# Designing a minibinder against 4a-hydroxytetrahydrobiopterin dehydratase

The target was 4a-hydroxytetrahydrobiopterin dehydratase from Bacteroidota.

Target sequence: MAWNETSTSMVREFQFPDFRTAMTFLNRVADLAEDQGHHPEIFNVYGRVRLTLTTHDAGNTVTSKDRRLAAAIDALTES

Starting binder: SKILELYKEALKTKDRKKFIAILDKMDDIIDEAEKNGGFSEEDGVTEEDIEIADEAIREFVKRFILQ

A model of the two together, with the target as the first chain:
């Protein structure tokens, strides 16, 4: 349920009831990514999603941009 | 603190882009503090400031993403 952070990335998996629900979530993630100018790697199959965050310009490390996007994504699922 | 004042400014605006710009300023302050040897109270970014920045992000999502 939490982000798994290493020196190079933050990774979190999400499970939704079905594909349509996963896509609704992913469209909200896309809105966040466009707002912040920072975009995740997205893996999705059926209701399963894995998001990977890293900052390529900083040599594939975790930066505050990754942490802000992670916190915003978490907030999508908290209510 | 500077983070707290930015949070107060963010709460006053209804403009999505202005809110984002304020979040960017918070990130810049936090990144600079990390670069200068981490978070000490004398560097002006505290653990409380990090919690305020996190709360600002939650408020943004509530206002502009979820409804």
């Amino acid at each position: 349920m939490a982000w798994n952070e290493t020196s190079t990335s933050m990774v979190r998996e999400f499970q939704f009831p079905d594909f349509r629900t996963a896509m609704t979530f992913l469209n909200r993630v896309a809105d966040l990514a466009e707002d912040q100018g920072h975009h995740p790697e997205i893996f999705n199959v059926y209701g399963r999603v894995r998001l990977t965050l890293t900052t390529h310009d900083a040599g594939n490390t975790v930066t505050s941009k990754d942490r802000r996007l992670a916190a915003a994504i978490d907030a999508l699922t908290e209510s | 603190s500077k983070i707290l004042e930015l949070y107060k400014e963010a709460l006053k605006t209804k403009d999505r882009k202005k809110f984002i710009a304020i979040l960017d300023k918070m990130d810049d302050i936090i990144d600079e503090a990390e670069k200068n040897g981490g978070f000490s109270e004398e560097d002006g970014v505290t653990e409380e400031d990090i919690e305020i920045a996190d709360e600002a992000i939650r408020e943004f999502v509530k206002r502009f993403i979820l409804q």

Every structure here was predicted, and every binding outcome was computed from those structures rather than measured.

## The contact faces of helices 2 and 3

The first round put threonine in place of the binder's Asp31 and leucine in place of its Phe60, and predicted affinity decreased. On helix 2, Thr31 kept the hydrogen bond to the target's Ser64. On helix 3, Leu60 gave up the ring's packing against the target's Asp35 and only grazed its Leu32. Binder Asp27 also lost its hold on target Arg68. Neither change could be blamed alone, and the starting design remained the incumbent.

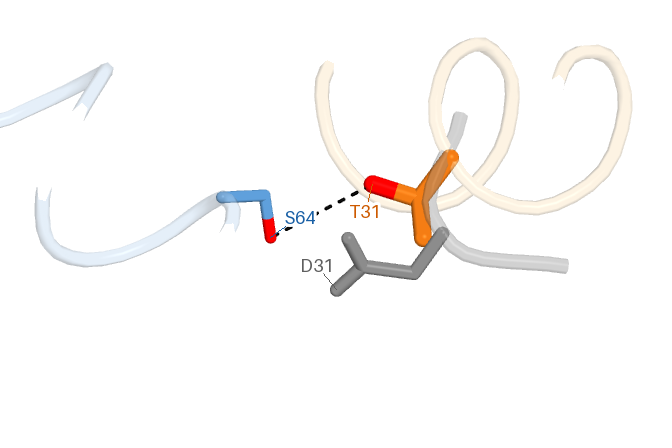
Threonine in place of binder Asp31 beside target Ser64, with the old side chain gray, the new one orange and the target blue. Dashes in these pictures mark polar contacts in a single prediction; the discussion ignores those that don't recur across predictions.

The variant with lysine in place of Ile65 was modelled as a weaker binder than the incumbent. Isoleucine had rested against the target's Arg28, Leu32 and Leu76. Lysine kept only Leu32 and formed a salt bridge with target Asp35, while binder Leu66 lost contact with Arg28. The new charge pair apparently did not repay the nonpolar packing lost at the end of helix 3.

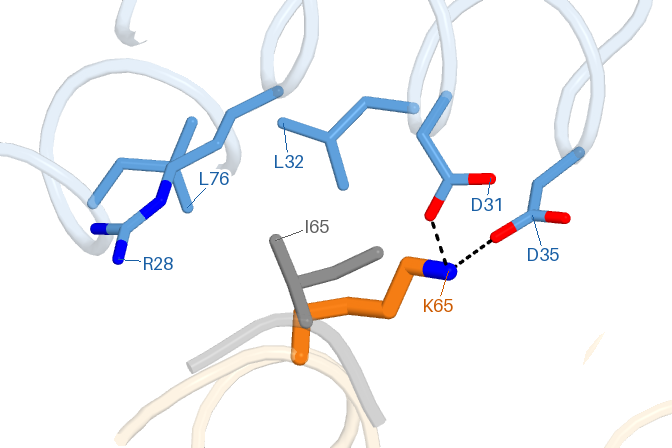
Lysine in place of binder Ile65, with target Arg28, Leu32, Asp35 and Leu76.

Once glutamate was introduced in place of Asp27 and leucine in place of Val61, the predicted interaction weakened sharply. Asp27 had paired with the target's Arg68, and Val61 had sat against its Ala72 and Ala75. The variant could not be placed reliably on the target. Both side chains had grown longer, so either might have spoiled a close fit.

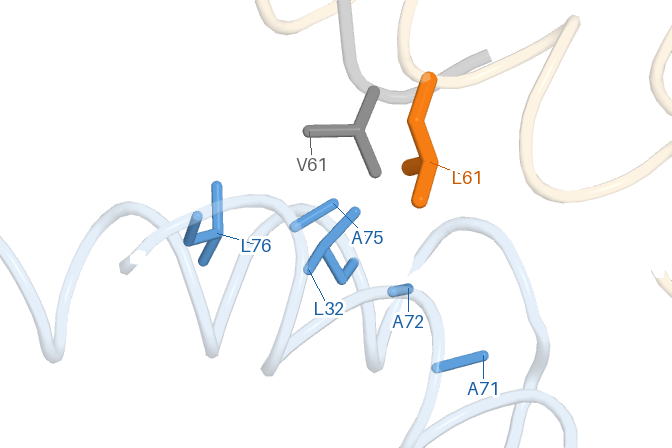
Leucine in place of binder Val61, with target Leu32, Ala72, Ala75 and Leu76.

## Helix 2 and the target's Arg68

With isoleucine in place of Asp27, computed affinity increased. The salt bridge from this position to target Arg68 disappeared, as did packing by binder Leu23, but Ile27 still lay against that arginine. Arginine offers a hydrocarbon stem as well as a charged tip, and with binder Asp24 already pairing with the charge, a nonpolar neighbour may have served better. This variant became the incumbent.

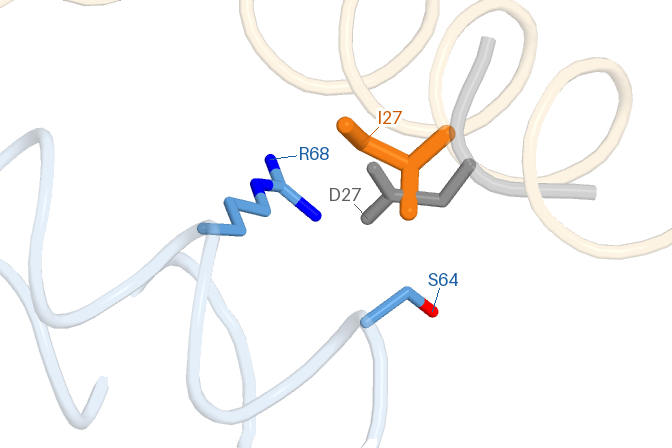
Isoleucine in place of binder Asp27, with target Ser64 and Arg68.

Set against that incumbent, the variant with asparagine in place of Ile20 was a stronger predicted binder. Asn20 preserved the packing on target Asp35 and added hydrogen bonds to that residue's backbone and to target Arg68. The binder's Ile27 and Glu34 also gained contacts with target Ser64. An amide can both donate and accept hydrogen bonds, which probably suited this polar patch. The change was carried forward.

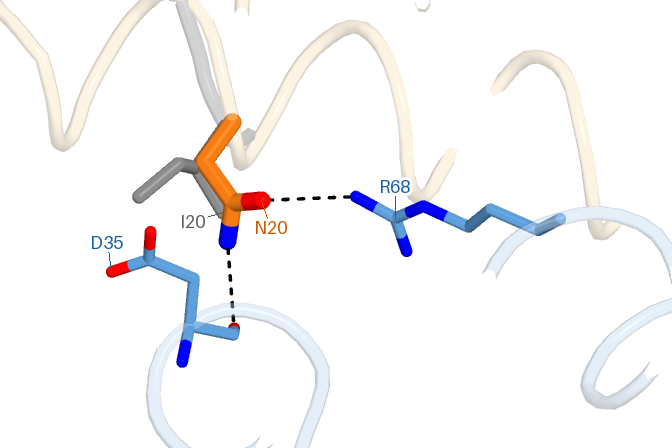
Asparagine in place of binder Ile20, with target Asp35 and Arg68.

Once aspartate stood in place of Leu23 and proline in place of Asp31, the modelled interaction weakened greatly. Leu23 had only brushed target Arg68, whereas Asp23 formed a salt bridge with it, as did binder Asp54. However, the binder's Asn20 and Asp24 lost their bonds to that arginine. Pro31 still touched target Ser64, but the hydrogen bonds from binder positions 31 and 34 were gone. The new salt bridges thus came at the expense of existing bonds.

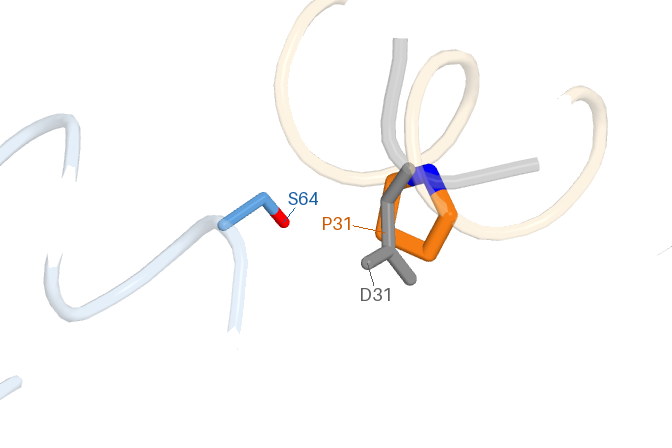
Proline in place of binder Asp31, with target Ser64.

With proline in place of Asp31 as the only change, predicted affinity again fell steeply. The binder adopted a different pose, and position 31, formerly bonded to target Ser64, made no lasting contact. Proline lacks the backbone hydrogen that helical bonding needs, so it may have distorted helix 2. It sufficed for a large loss, leaving the separate effect of Asp23 unknown.

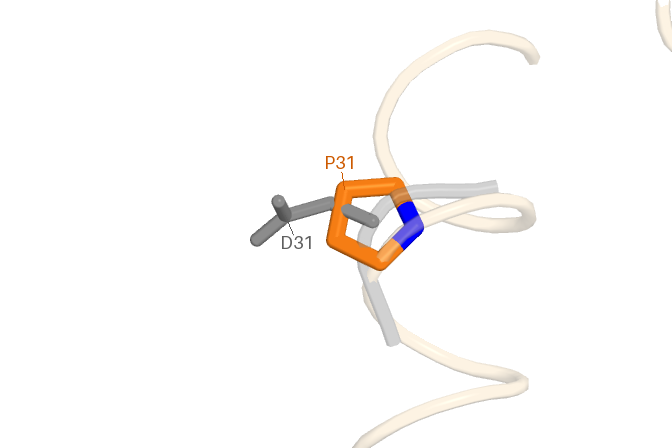
Proline in place of binder Asp31, with the old binder overlaid on the variant's pose.

## Helix 3 and the target's alanine patch

The variant with tyrosine in place of Phe60 was predicted to bind about as well as the incumbent. Packing against target Asp35 gave way to a hydrogen bond with the same residue, seemingly an even trade. Phenylalanine was retained.

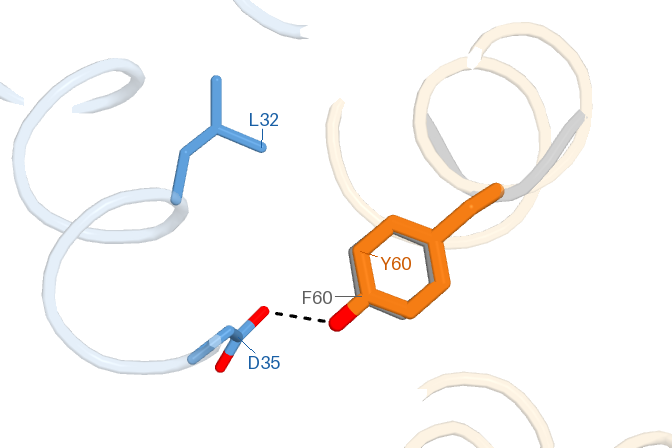
Tyrosine in place of binder Phe60, with target Leu32 and Asp35.

When glutamate was introduced in place of Val61, the computed interaction became far weaker. Valine had covered the target's Ala72, Ala75 and Leu76, and the variant yielded no dependable bound arrangement. That nonpolar surface offered a carboxylate little compensation for shedding water. Together with the earlier round containing Leu61, this suggested a need for a side chain both compact and nonpolar.

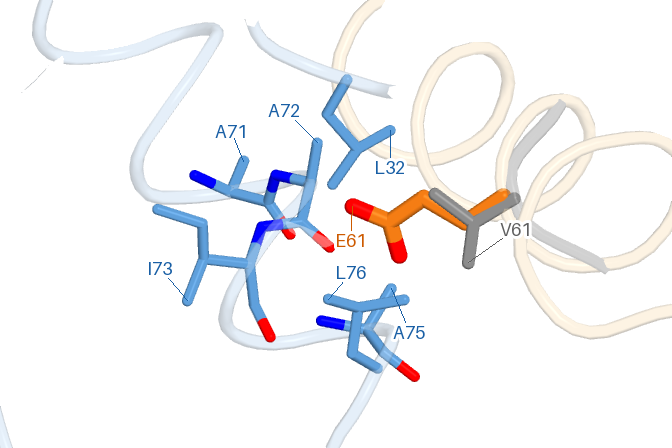
Glutamate in place of binder Val61, overlaid on the earlier pose, with target Ala72, Ala75 and Leu76.

With tyrosine in place of Ile57, expected affinity dropped heavily. Isoleucine had fitted against the target's Arg68, Ala71 and Ala72, but the variant's placement was uncertain. Alanines let helices approach closely, probably leaving too little room for an aromatic ring.

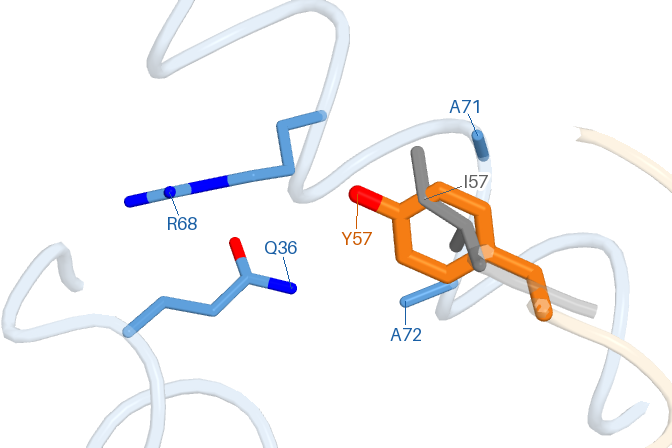
Tyrosine in place of binder Ile57, with target Gln36, Arg68, Ala71 and Ala72.

The variant with methionine in place of Asp31 and alanine in place of Ile57 was modelled as a stronger binder than the incumbent. Met31 exchanged the contacts with target Ser64 for packing on target Thr63 and Lys65, while Ala57 retained only target Arg68. Elsewhere, the binder's Leu23, Ile27 and Arg58 gained packing on the target's Arg68, Lys65 and Ala71, respectively. Alanine may have allowed a closer fit while methionine extended the interface, but their contributions were not separated. Both entered the incumbent.

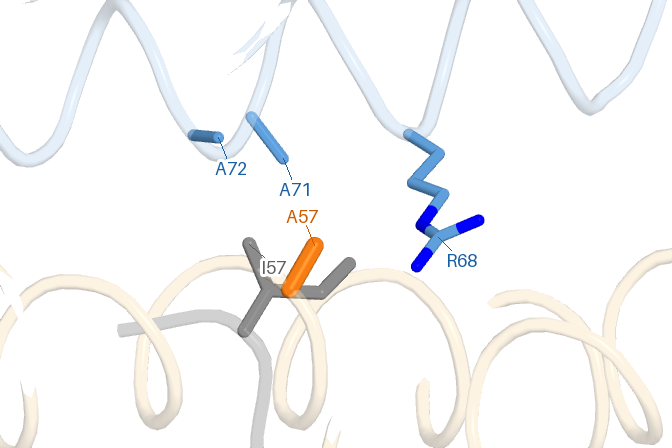
Alanine in place of binder Ile57, with target Arg68, Ala71 and Ala72.

## The rim and the supporting scaffold

Once leucine was put in place of Ile30, the predicted interaction weakened severely. Ile30, on helix 2, had scarcely reached target Ser64, yet the variant had no trustworthy pose. So light a contact did not explain the loss.

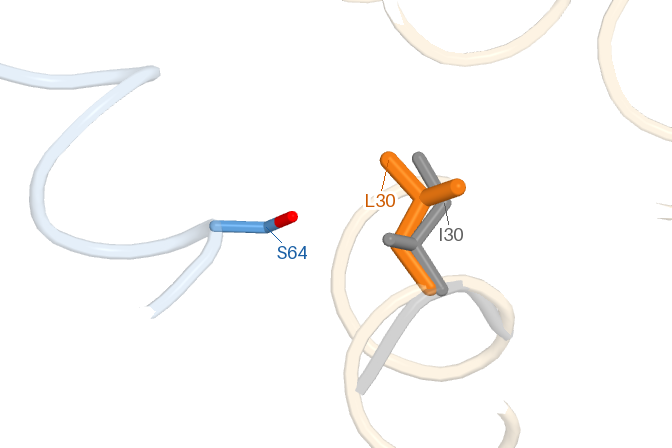
Leucine in place of binder Ile30, overlaid on the earlier pose, with target Ser64.

With methionine in place of Leu11, computed affinity decreased. Neither residue at this helix 1 position touched the target consistently, but binder Arg58 lost its salt bridges to target Asp74 and Glu78. The effect may have travelled through the packing of the binder's helices.

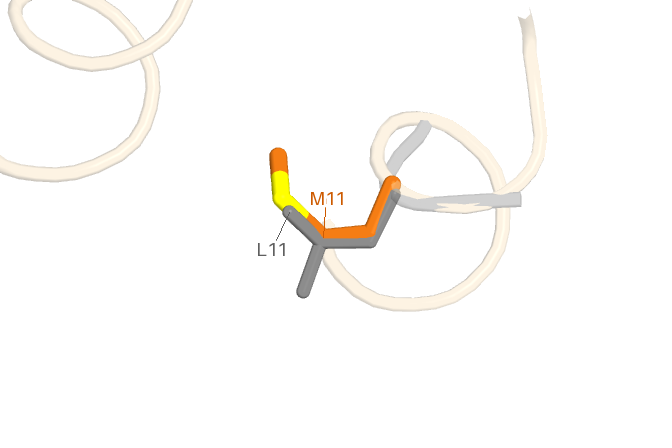
Methionine in place of binder Leu11.

Compared with the incumbent, the variant with leucine in place of Ile50 was a much weaker predicted binder. Ile50, on helix 3, had made no persistent target contact, and the variant could not be positioned with confidence. The contacts offered no explanation, although altered packing within the binder was possible.

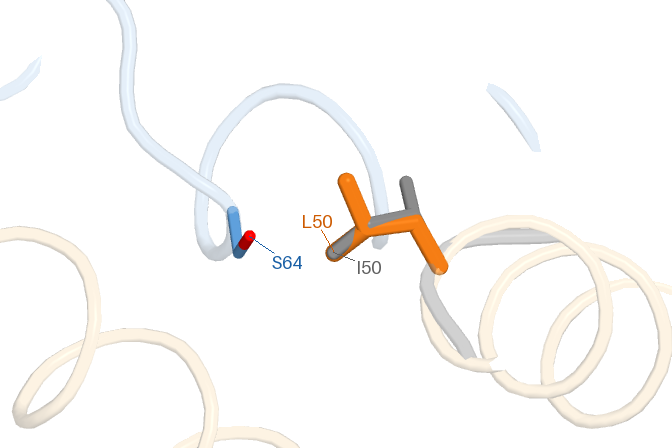
Leucine in place of binder Ile50, overlaid on the earlier pose, with target Ser64.

After tryptophan went in place of Asp54, the modelled interaction weakened drastically. The aspartate, also on helix 3, had just skimmed the target's Arg67 and Ala71. No reliable complex emerged with tryptophan, perhaps because of its bulk or the loss of negative charge near the target's arginines.

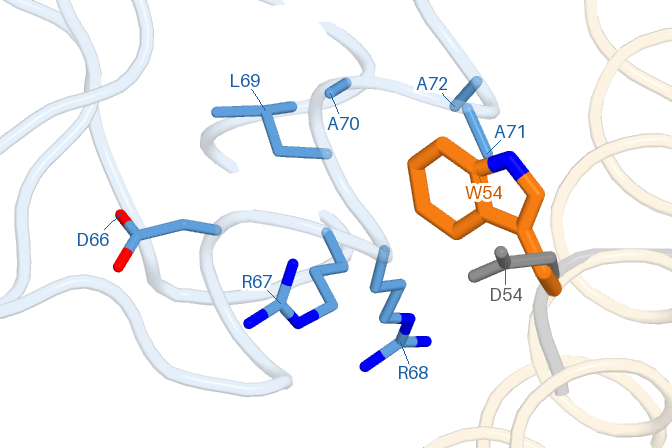
Tryptophan in place of binder Asp54, overlaid on the earlier pose, with target Arg67, Arg68 and Ala71.

With isoleucine in place of Met26 and leucine in place of Asp54, predicted affinity fell sharply. Met26, on helix 2, had lacked any steady partner on the target, and the variant's pose was unresolved. Both rounds that removed Asp54 fared badly, consistent with a role for its charge, though Ile26 could also have been responsible here.

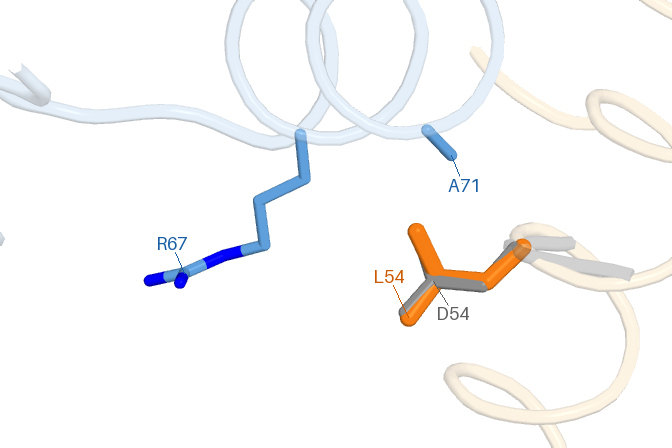
Leucine in place of binder Asp54, overlaid on the earlier pose, with target Arg67 and Ala71.

The variant with valine in place of Ile3 and tyrosine in place of Phe60 was computed to be roughly equivalent to the incumbent. Position 3, on helix 1, had no regular target contact before or after. Tyr60 traded packing on target Leu32 and Asp35 for a hydrogen bond to Asp35, and binder Ile65 lost contact with target Leu76. Gains and losses apparently balanced, and neither change was kept.

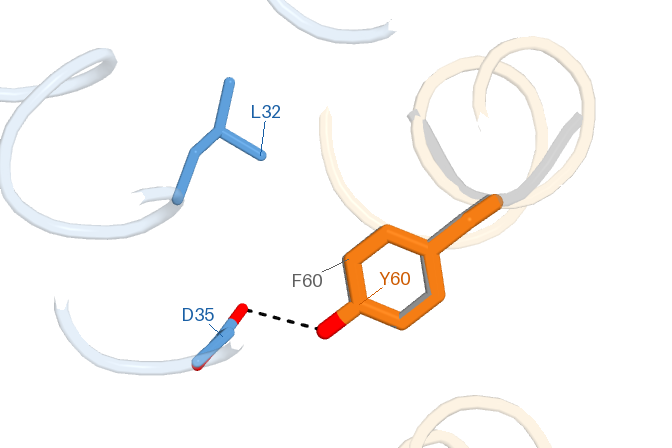
Tyrosine in place of binder Phe60, with target Leu32 and Asp35.

## The whole interface

The best design carried Asn20, Ile27, Met31 and Ala57. It had a confidently modelled interface and was predicted to bind far better than the start.

Final binder: SKILELYKEALKTKDRKKFNAILDKMIDIIMEAEKNGGFSEEDGVTEEDIEIADEAAREFVKRFILQ

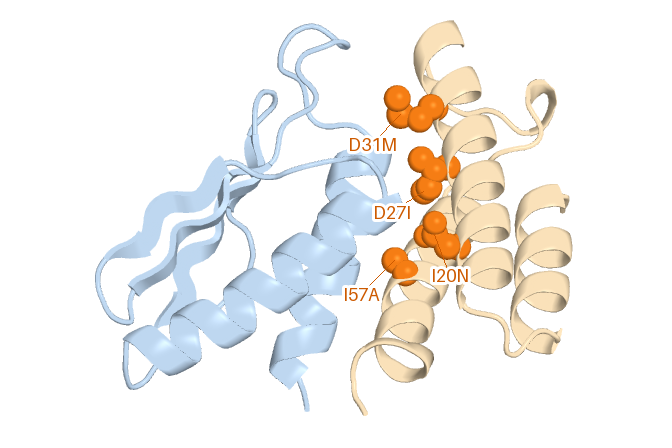
The final complex, with the target pale blue, the binder pale orange and side chains that differ from the start as orange spheres.

On binder helix 2, the predictions favored surrounding target Arg68 with mixed chemistry: an amide at position 20, an acid at 24, and nonpolar side chains at 23 and 27. The binder's Arg16 and Asn20 held target Asp35, while its Met31 and Glu34 engaged the target from Thr63 to Lys65.

On helix 3, they favored compact nonpolar residues at 57 and 61, either phenylalanine or tyrosine at 60, and a hydrophobic residue at 65 against target Leu32 and Leu76. Binder Arg58 supplied a positive charge for target Asp74 and Glu78.

The predictions argued against proline at binder position 31, a large ring at 57, charge at 61 or 65, and hydrophobic replacements for Asp54. They also favored preserving the binder's Leu11, Ile30 and Ile50, where even conservative changes were costly despite little or no contact with the target.